# Changing a nanobody against oligoendopeptidase F

The target is oligoendopeptidase F from a Saprospiraceae bacterium.

Target sequence: MTDKAKVYLSDLHFEHNQWLSELKFWDEEINSFTKRLEEVVERYNDNEIRAKIEHFQNRFLLNHQAINKQIKEVNKHEKILARYAEHHMSTLENTPVHDHASLRELMQVQRAMYAELKSEYYSFLTKNI

Starting nanobody, numbered sequentially: EVQLVESGGGLVQAGGSLRLFCAASGFTFDDYYVAWLRQAPGKRREWVALIRSVDLIIYADSVKDRFTISRDNAKNTVSLQMNSLKPEDTAIYFCARVDPSMNMLWGQGTQVTVSS

Backbone model:
């Protein structure tokens, strides 16, 4: 029952920058994990281990696509905020606020799914590599 | 045939409770994330809860502490217990299978209406 509080452009912009930093870091991590798997696969002839490596490679590709899609969505919303700033508005109305809340929900989901992927990957490396 | 079916929706008074169910056929939930999303009239579909295991459950801030998602692998179902319902919880609730790239397979939805 406190939905009438002002929403400031600067607060949303700050949160967007935090999300972009997270997403870009995750993208860098996935590139590193992918390169690591390419090195490791050459060492192993075991068909079972090689199949598991291929499984992780596919999951990294799918998560990379999801991360890049989310980067585009956050940047799209930043362009909307920039237009509000051009009109000297420091507070926002319902639609940009609801769109931002939707992005926050998606960020929560992506963060959890990526963290789980990393956990499974590290466990695989510890047990098999 | 791969299919998700939601059930358990209905009309309830504010402060009441409902339990929704999602049943899968043609596949097992075992390796998938399962989500509940909802859509109120004229609004965007919004995320409600996500589960993969007892160790990975997340809720939207708007439903945290009121809703509980759970999974029964033996029955191949996921449920959503909704307590302390508010009129703003009125929506069509969808169950979705979610893969790591965020592609979703949707059910047809079940209506939840909360009256004051």
């Amino acid at each position: 029952m406190t939905d009438k509080a002002k929403v400031y452009l600067s607060d949303l912009h700050f949160e967007h920058n935090q999300w972009l930093s997270e997403l870009k870091f995750w993208d860098e991590e996935i590139n590193s994990f992918t390169k690591r798997l390419e090195e490791v696969v050459e060492r192993y002839n075991d068909n079972e281990i090689r199949a598991k490596i291929e499984h992780f490679q596919n999951r990294f590709l799918l998560n990379h696509q999801a991360i890049n899609k989310q980067i585009k969505e956050v940047n799209k919303h930043e362009k909307i905020l920039a237009r509000y700033a051009e009109h000297h508005m420091s507070t926002l109305e319902n639609t940009p606020v609801h769109d931002h809340a939707s992005l926050r929900e998606l960020m929560q989901v992506q963060r959890a799914m990526y963290a789980e992927l990393k956990s499974e990957y590290y466990s695989f490396l510890t047990k098999n590599i | 045939e791969v299919q998700l079916v939601e059930s358990g929706g209905g009309l309830v008074q504010a402060g009441g409770s409902l339990r929704l169910f999602c049943a899968a056929s043609g596949f097992t939930f075992d390796d998938y994330y399962v989500a509940w999303l909802r859509q109120a009239p004229g609004k965007r579909r919004e995320w409600v809860a996500l589960i993969r295991s007892v160790d990975l459950i997340i809720y939207a801030d708007s439903v945290k502490d009121r809703f509980t998602i759970s999974r029964d692998n033996a029955k191949n179902t996921v449920s959503l217990q909704m307590n302390s319902l508010k009129p703003e919880d009125t929506a069509i609730y969808f169950c979705a299978r979610v893969d790591p790239s965020m592609n979703m397979l949707w059910g047809q939805g079940t209506q939840v209406t909360v009256s004051s």

All structures and binding effects described here are computed predictions, and none has been measured.

## L50M/V98Y

The binder's L50, in CDR2, grazes target V109 and M113, while its V98, in CDR3, grazes M113. Changing both gives a design inferior to the start by the score. It has no reliable pose, so crowding by the larger tyrosine is only a guess.

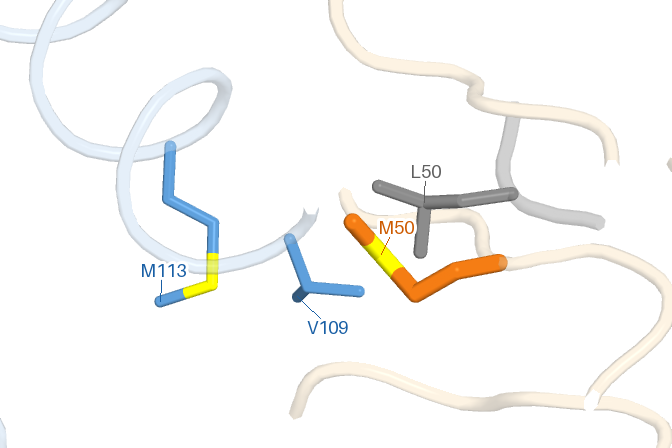
L50M beside target V109 and M113, with the old side chain gray, the new one orange and target residues blue. Throughout, dashed lines are the polar contacts of just the one model drawn; some don't hold up in repeat predictions, and the text doesn't count them.

## D99S/M102S

In CDR3, D99 lightly touches target M113, and M102 rests against V109 and M113. The double serine design is inferior by the score, with no dependable pose. Serine may be too small and polar to cover that hydrophobic patch, though either change could be responsible.

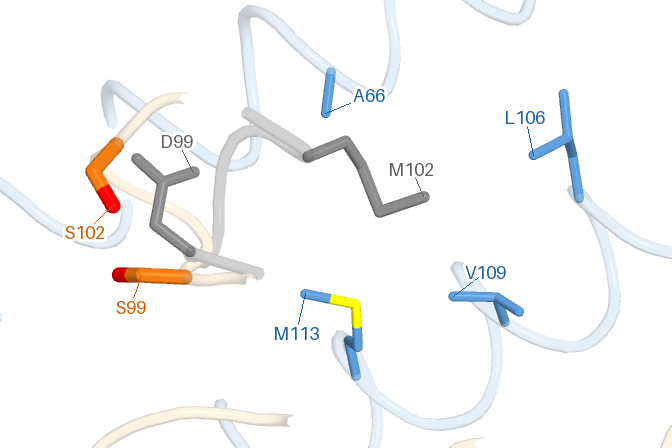
D99S/M102S overlaid on the earlier pose, with target A66, L106, V109 and M113.

## Y33D/I58L/Y59F

Y33, in CDR1, lies against target M113 and E116 and hydrogen bonds to the latter. In CDR2, I58 meets target A112, and Y59 has no lasting contact. By the score, this design is inferior to the start. Its placement is uncertain, but an aspartate near the acidic E116 could be repelled.

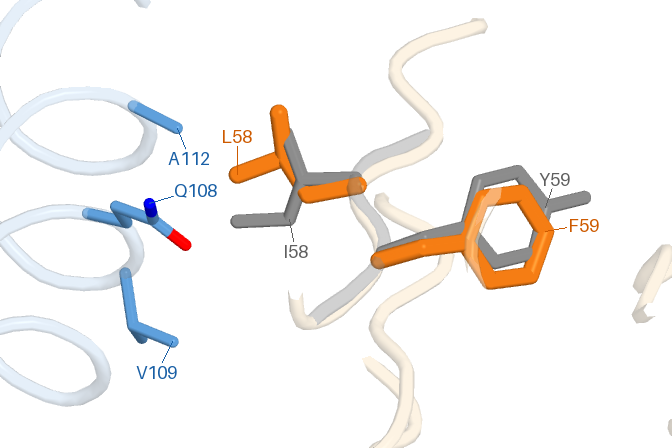
I58L/Y59F overlaid on the earlier pose, with target Q108, V109 and A112.

## Y33E/R52M

Y33 changes again, now with CDR2's R52, which forms salt bridges to target E116 and E120 but sits near the positive R59. The result is inferior by the score, and no convincing pose emerges. Both designs with an acid at binder position 33 fare poorly, although neither isolates it.

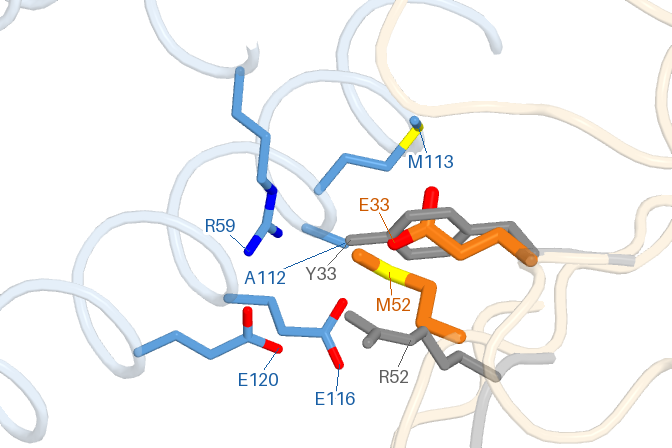
Y33E/R52M overlaid on the earlier pose, with target R59, A112, M113, E116 and E120.

## V54I/D55G/S101A

V54 and D55, in CDR2, make no steady contact, while CDR3's S101 leans on target L62. This combination is superior by the score and becomes the best design so far.

I54 brushes target E116, and A101 keeps L62 while its backbone hydrogen bonds to K69. Binder L56 gains M113, M102 gains A66, and framework R44 switches its salt bridge from target D99 to E105. Removing an acid near the target's glutamates may help, as may alanine's nonpolar fit beside L62, but credit cannot be divided.

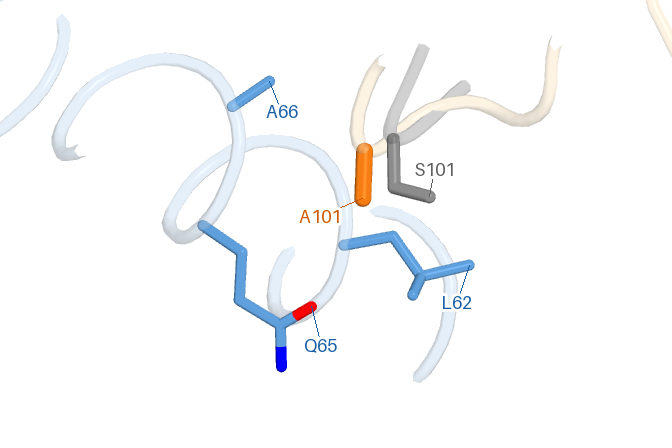
S101A with target L62, Q65 and A66.

## I54V/M102L/N103D

Binder I54 grazes target E116, M102 covers A66, V109 and M113, and CDR3's N103 hydrogen bonds to K69. The score rates the new design inferior, so these changes are dropped.

D103 forms a salt bridge with target K69, but A101 loses its bond to that lysine, and L102 trades V109 for Q110. Branched leucine may fit less well than flexible methionine.

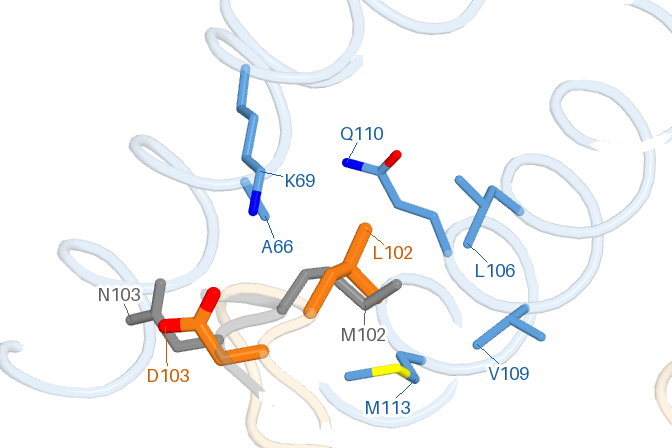
M102L/N103D with target A66, K69, L106, V109, Q110 and M113.

## F29L/P100L

F29, in CDR1, stays clear of the target, and P100, in CDR3, sits against target L62. Together the two leucines prove superior by the score and are carried forward.

L29 still makes no steady contact, but L100 spreads across target R59, L62, N63 and M113. Binder L50 also settles onto M113, while A101 loses its bond to K69. Leucine's longer reach at position 100 is a plausible explanation, though F29L could contribute indirectly.

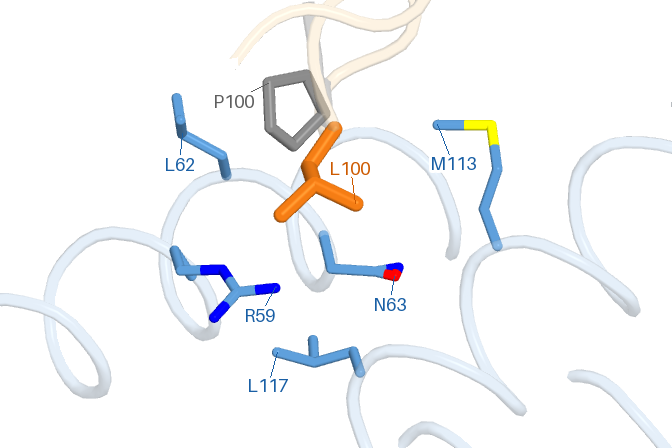
P100L with target R59, L62, N63, M113 and L117.

## M102Y

Binder M102 now touches target A66, V109, Q110 and M113. With tyrosine there, the design is far inferior by the score.

Y102 gains a hydrogen bond to target N63 but leaves V109, and the nanobody shifts. Framework W47 loses both V109 and its backbone bond to E105. The rigid ring probably cannot fit without disturbing other contacts.

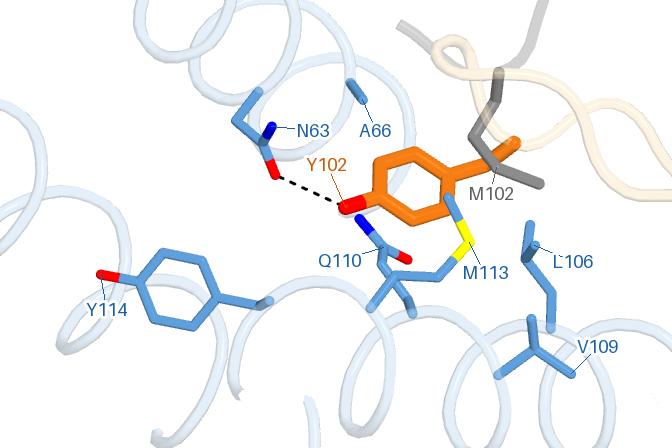
M102Y with target N63, A66, L106, V109, Q110, M113 and Y114.

## I58T

Binder I58 nestles against target V109 and A112. Threonine makes the design far inferior by the score, and no trustworthy pose remains. It keeps isoleucine's branching but is smaller and polar, which likely suits these hydrophobic neighbors poorly.

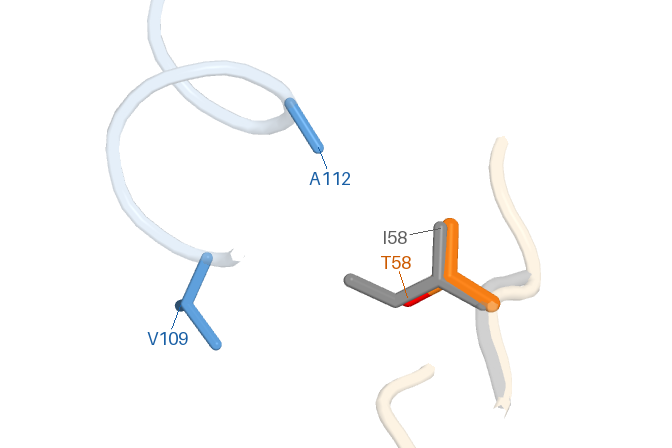
I58T overlaid on the earlier pose, with target V109 and A112.

## L56I/L100N

CDR2's L56 lies on target A112 and E116, while L100 spans R59, L62, N63 and M113. This pair falls well behind, far inferior by the score. With no reliable pose, the cause could be the altered branching at 56, the polar amide at 100, or both.

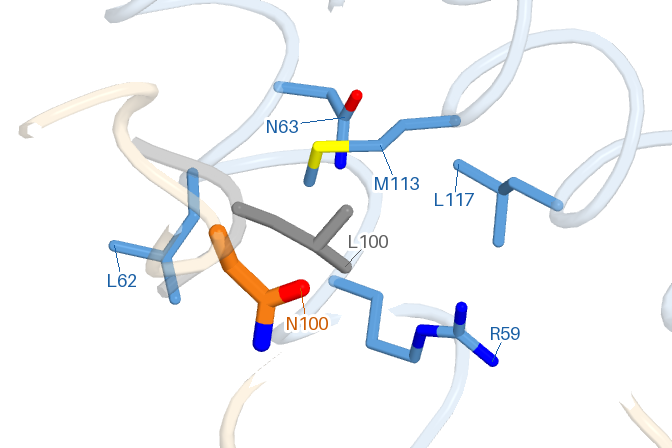
L100N with target R59, L62, N63, M113 and L117.

## Y33Q/I58P/A101L

Binder Y33 contacts target M113 and hydrogen bonds to E116, I58 covers V109 and A112, and A101 meets L62. By the score, the triple change is far inferior.

Q33 keeps M113 but loses the hydrogen bond, P58 only skims A112 and E116, and L101 leaves L62 while its backbone bonds to K69. The pose moves, and W47 again loses V109 and its bond to E105. With so much disturbed, no single change can be blamed.

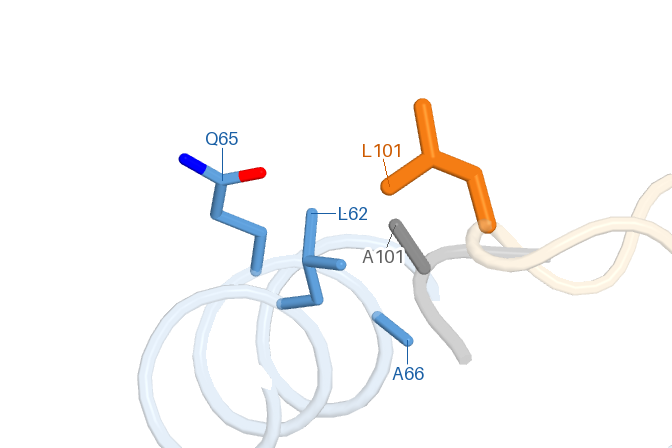
A101L with target L62, Q65 and A66.

## L100E

Binder L100, touching target R59, L62, N63 and M113, now changes alone. The glutamate design is far inferior by the score.

E100 forms a salt bridge with R59 and keeps L62, but gives up N63 and M113. Taking a charge out of water in this partly hydrophobic site probably costs more than the ion pair returns.

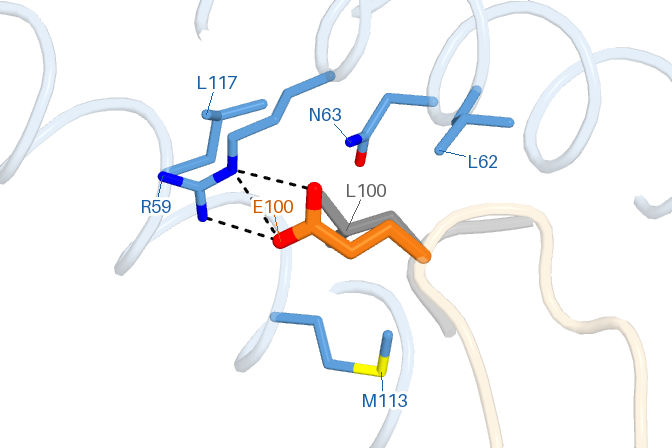
L100E with target R59, L62, N63, M113 and L117.

## D30R/G55S/V98I

D30 in CDR1, G55 in CDR2 and V98 in CDR3 all lack steady target contacts. The score places this design as far inferior to the best so far, and its pose is unresolved. The contacts offer no explanation, though altered loop shapes might.

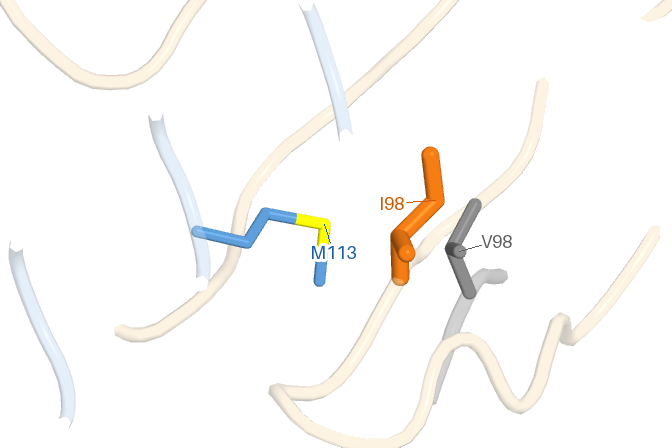
V98I with target M113.

## R52G

Binder R52 lies against target E116, forms salt bridges with E116 and E120, and remains close to the like-charged R59. Glycine is superior by the score, making this the best design so far.

G52 has no steady contact itself. Instead, I54 settles onto target E116 and E120, and L56 swaps its packing on E116 for a backbone hydrogen bond, while L100 loses M113. Removing arginine may relieve repulsion from R59 and let CDR2 sit closer. The earlier R52M also removed the charge, but kept a long side chain and came with Y33E.

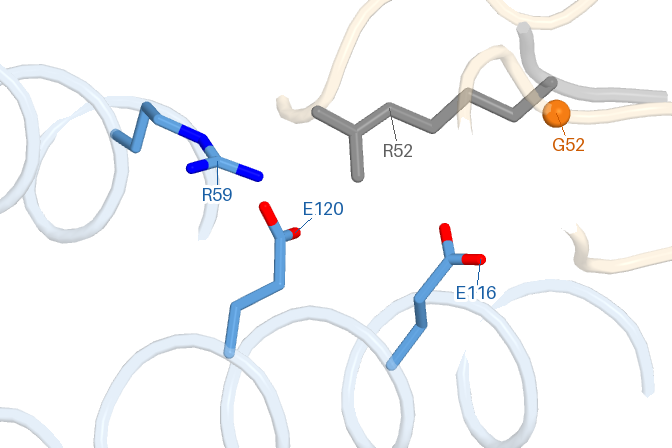
R52G with target R59, E116 and E120.

## G55F

Binder G55 now just reaches target E116. Phenylalanine here is inferior by the score. The ring makes only the same glancing contact, and neighboring I54 loses its packing on E116. Glycine may allow a turn that larger residues strain.

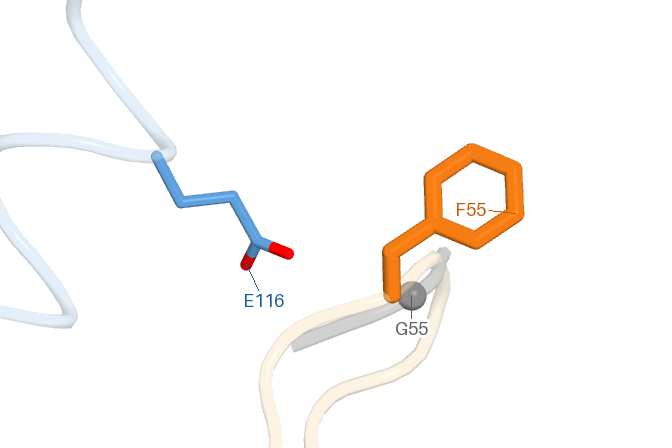
G55F with target E116.

## I58T with G52 in place

Binder I58 still rests on target V109 and A112. As before, the threonine design is far inferior by the score. This time a pose is available, and T58 holds no steady contact in it, supporting the inference that the site needs hydrophobic bulk.

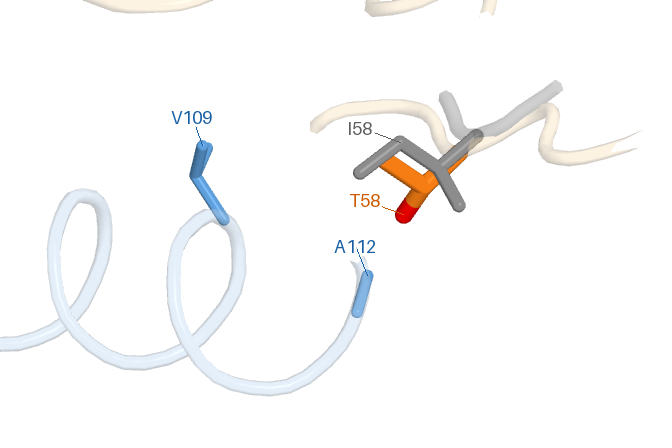
I58T with target V109 and A112.

## L100I

In the best design so far, L100 leans on target R59, and its backbone hydrogen bonds to N63. Its isomer turns out inferior by the score.

I100 keeps that bond and touches L62, N63 and L117, but leaves R59. These added contacts do not explain the result; branching closer to the backbone may suit the loop less well.

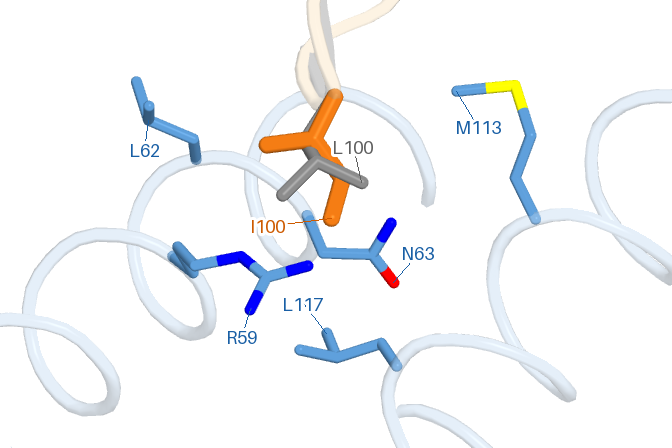
L100I with target R59, L62, N63, M113 and L117.

## The final design

The overall best carries F29L/R52G/V54I/D55G/P100L/S101A. It is far superior to the start by the score, and its interface is predicted with confidence.

Final sequence: EVQLVESGGGLVQAGGSLRLFCAASGFTLDDYYVAWLRQAPGKRREWVALIGSIGLIIYADSVKDRFTISRDNAKNTVSLQMNSLKPEDTAIYFCARVDLAMNMLWGQGTQVTVSS

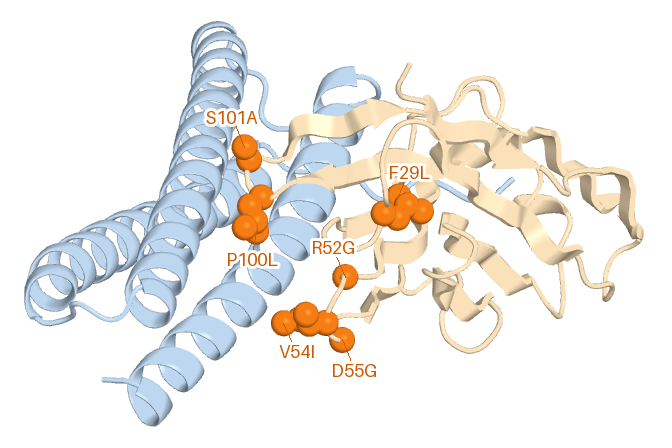
The final complex, with the target pale blue, the binder pale orange and side chains that differ from the start as orange spheres.

## What this target wants from a binder

The predictions favor nonpolar cover for the target's helical patch of V109, A112 and M113, supplied by binder Y33, W47, L50, L56, I58 and M102. Single changes support a hydrophobic isoleucine over threonine at 58 and a flexible methionine over tyrosine at 102. Around target R59, L62 and N63, the preference is for leucine at binder position 100, with a small alanine retained at 101.

Polar anchors border this patch: binder Y33 and the L56 backbone bond to target E116, R44 and the W47 backbone to E105, and the backbones of L100 and A101 to N63 and K69. Glycines at binder positions 52 and 55 are favored, apparently letting I54 lie against target E116 and E120.

The predictions argue against rings at binder positions 55 and 102, polar replacements at 58 and 100 and, less certainly, acids at 33. Salt bridges alone are a poor guide here: glutamate at 100 gains one and falls behind, while glycine at 52 gives up two and improves predicted binding.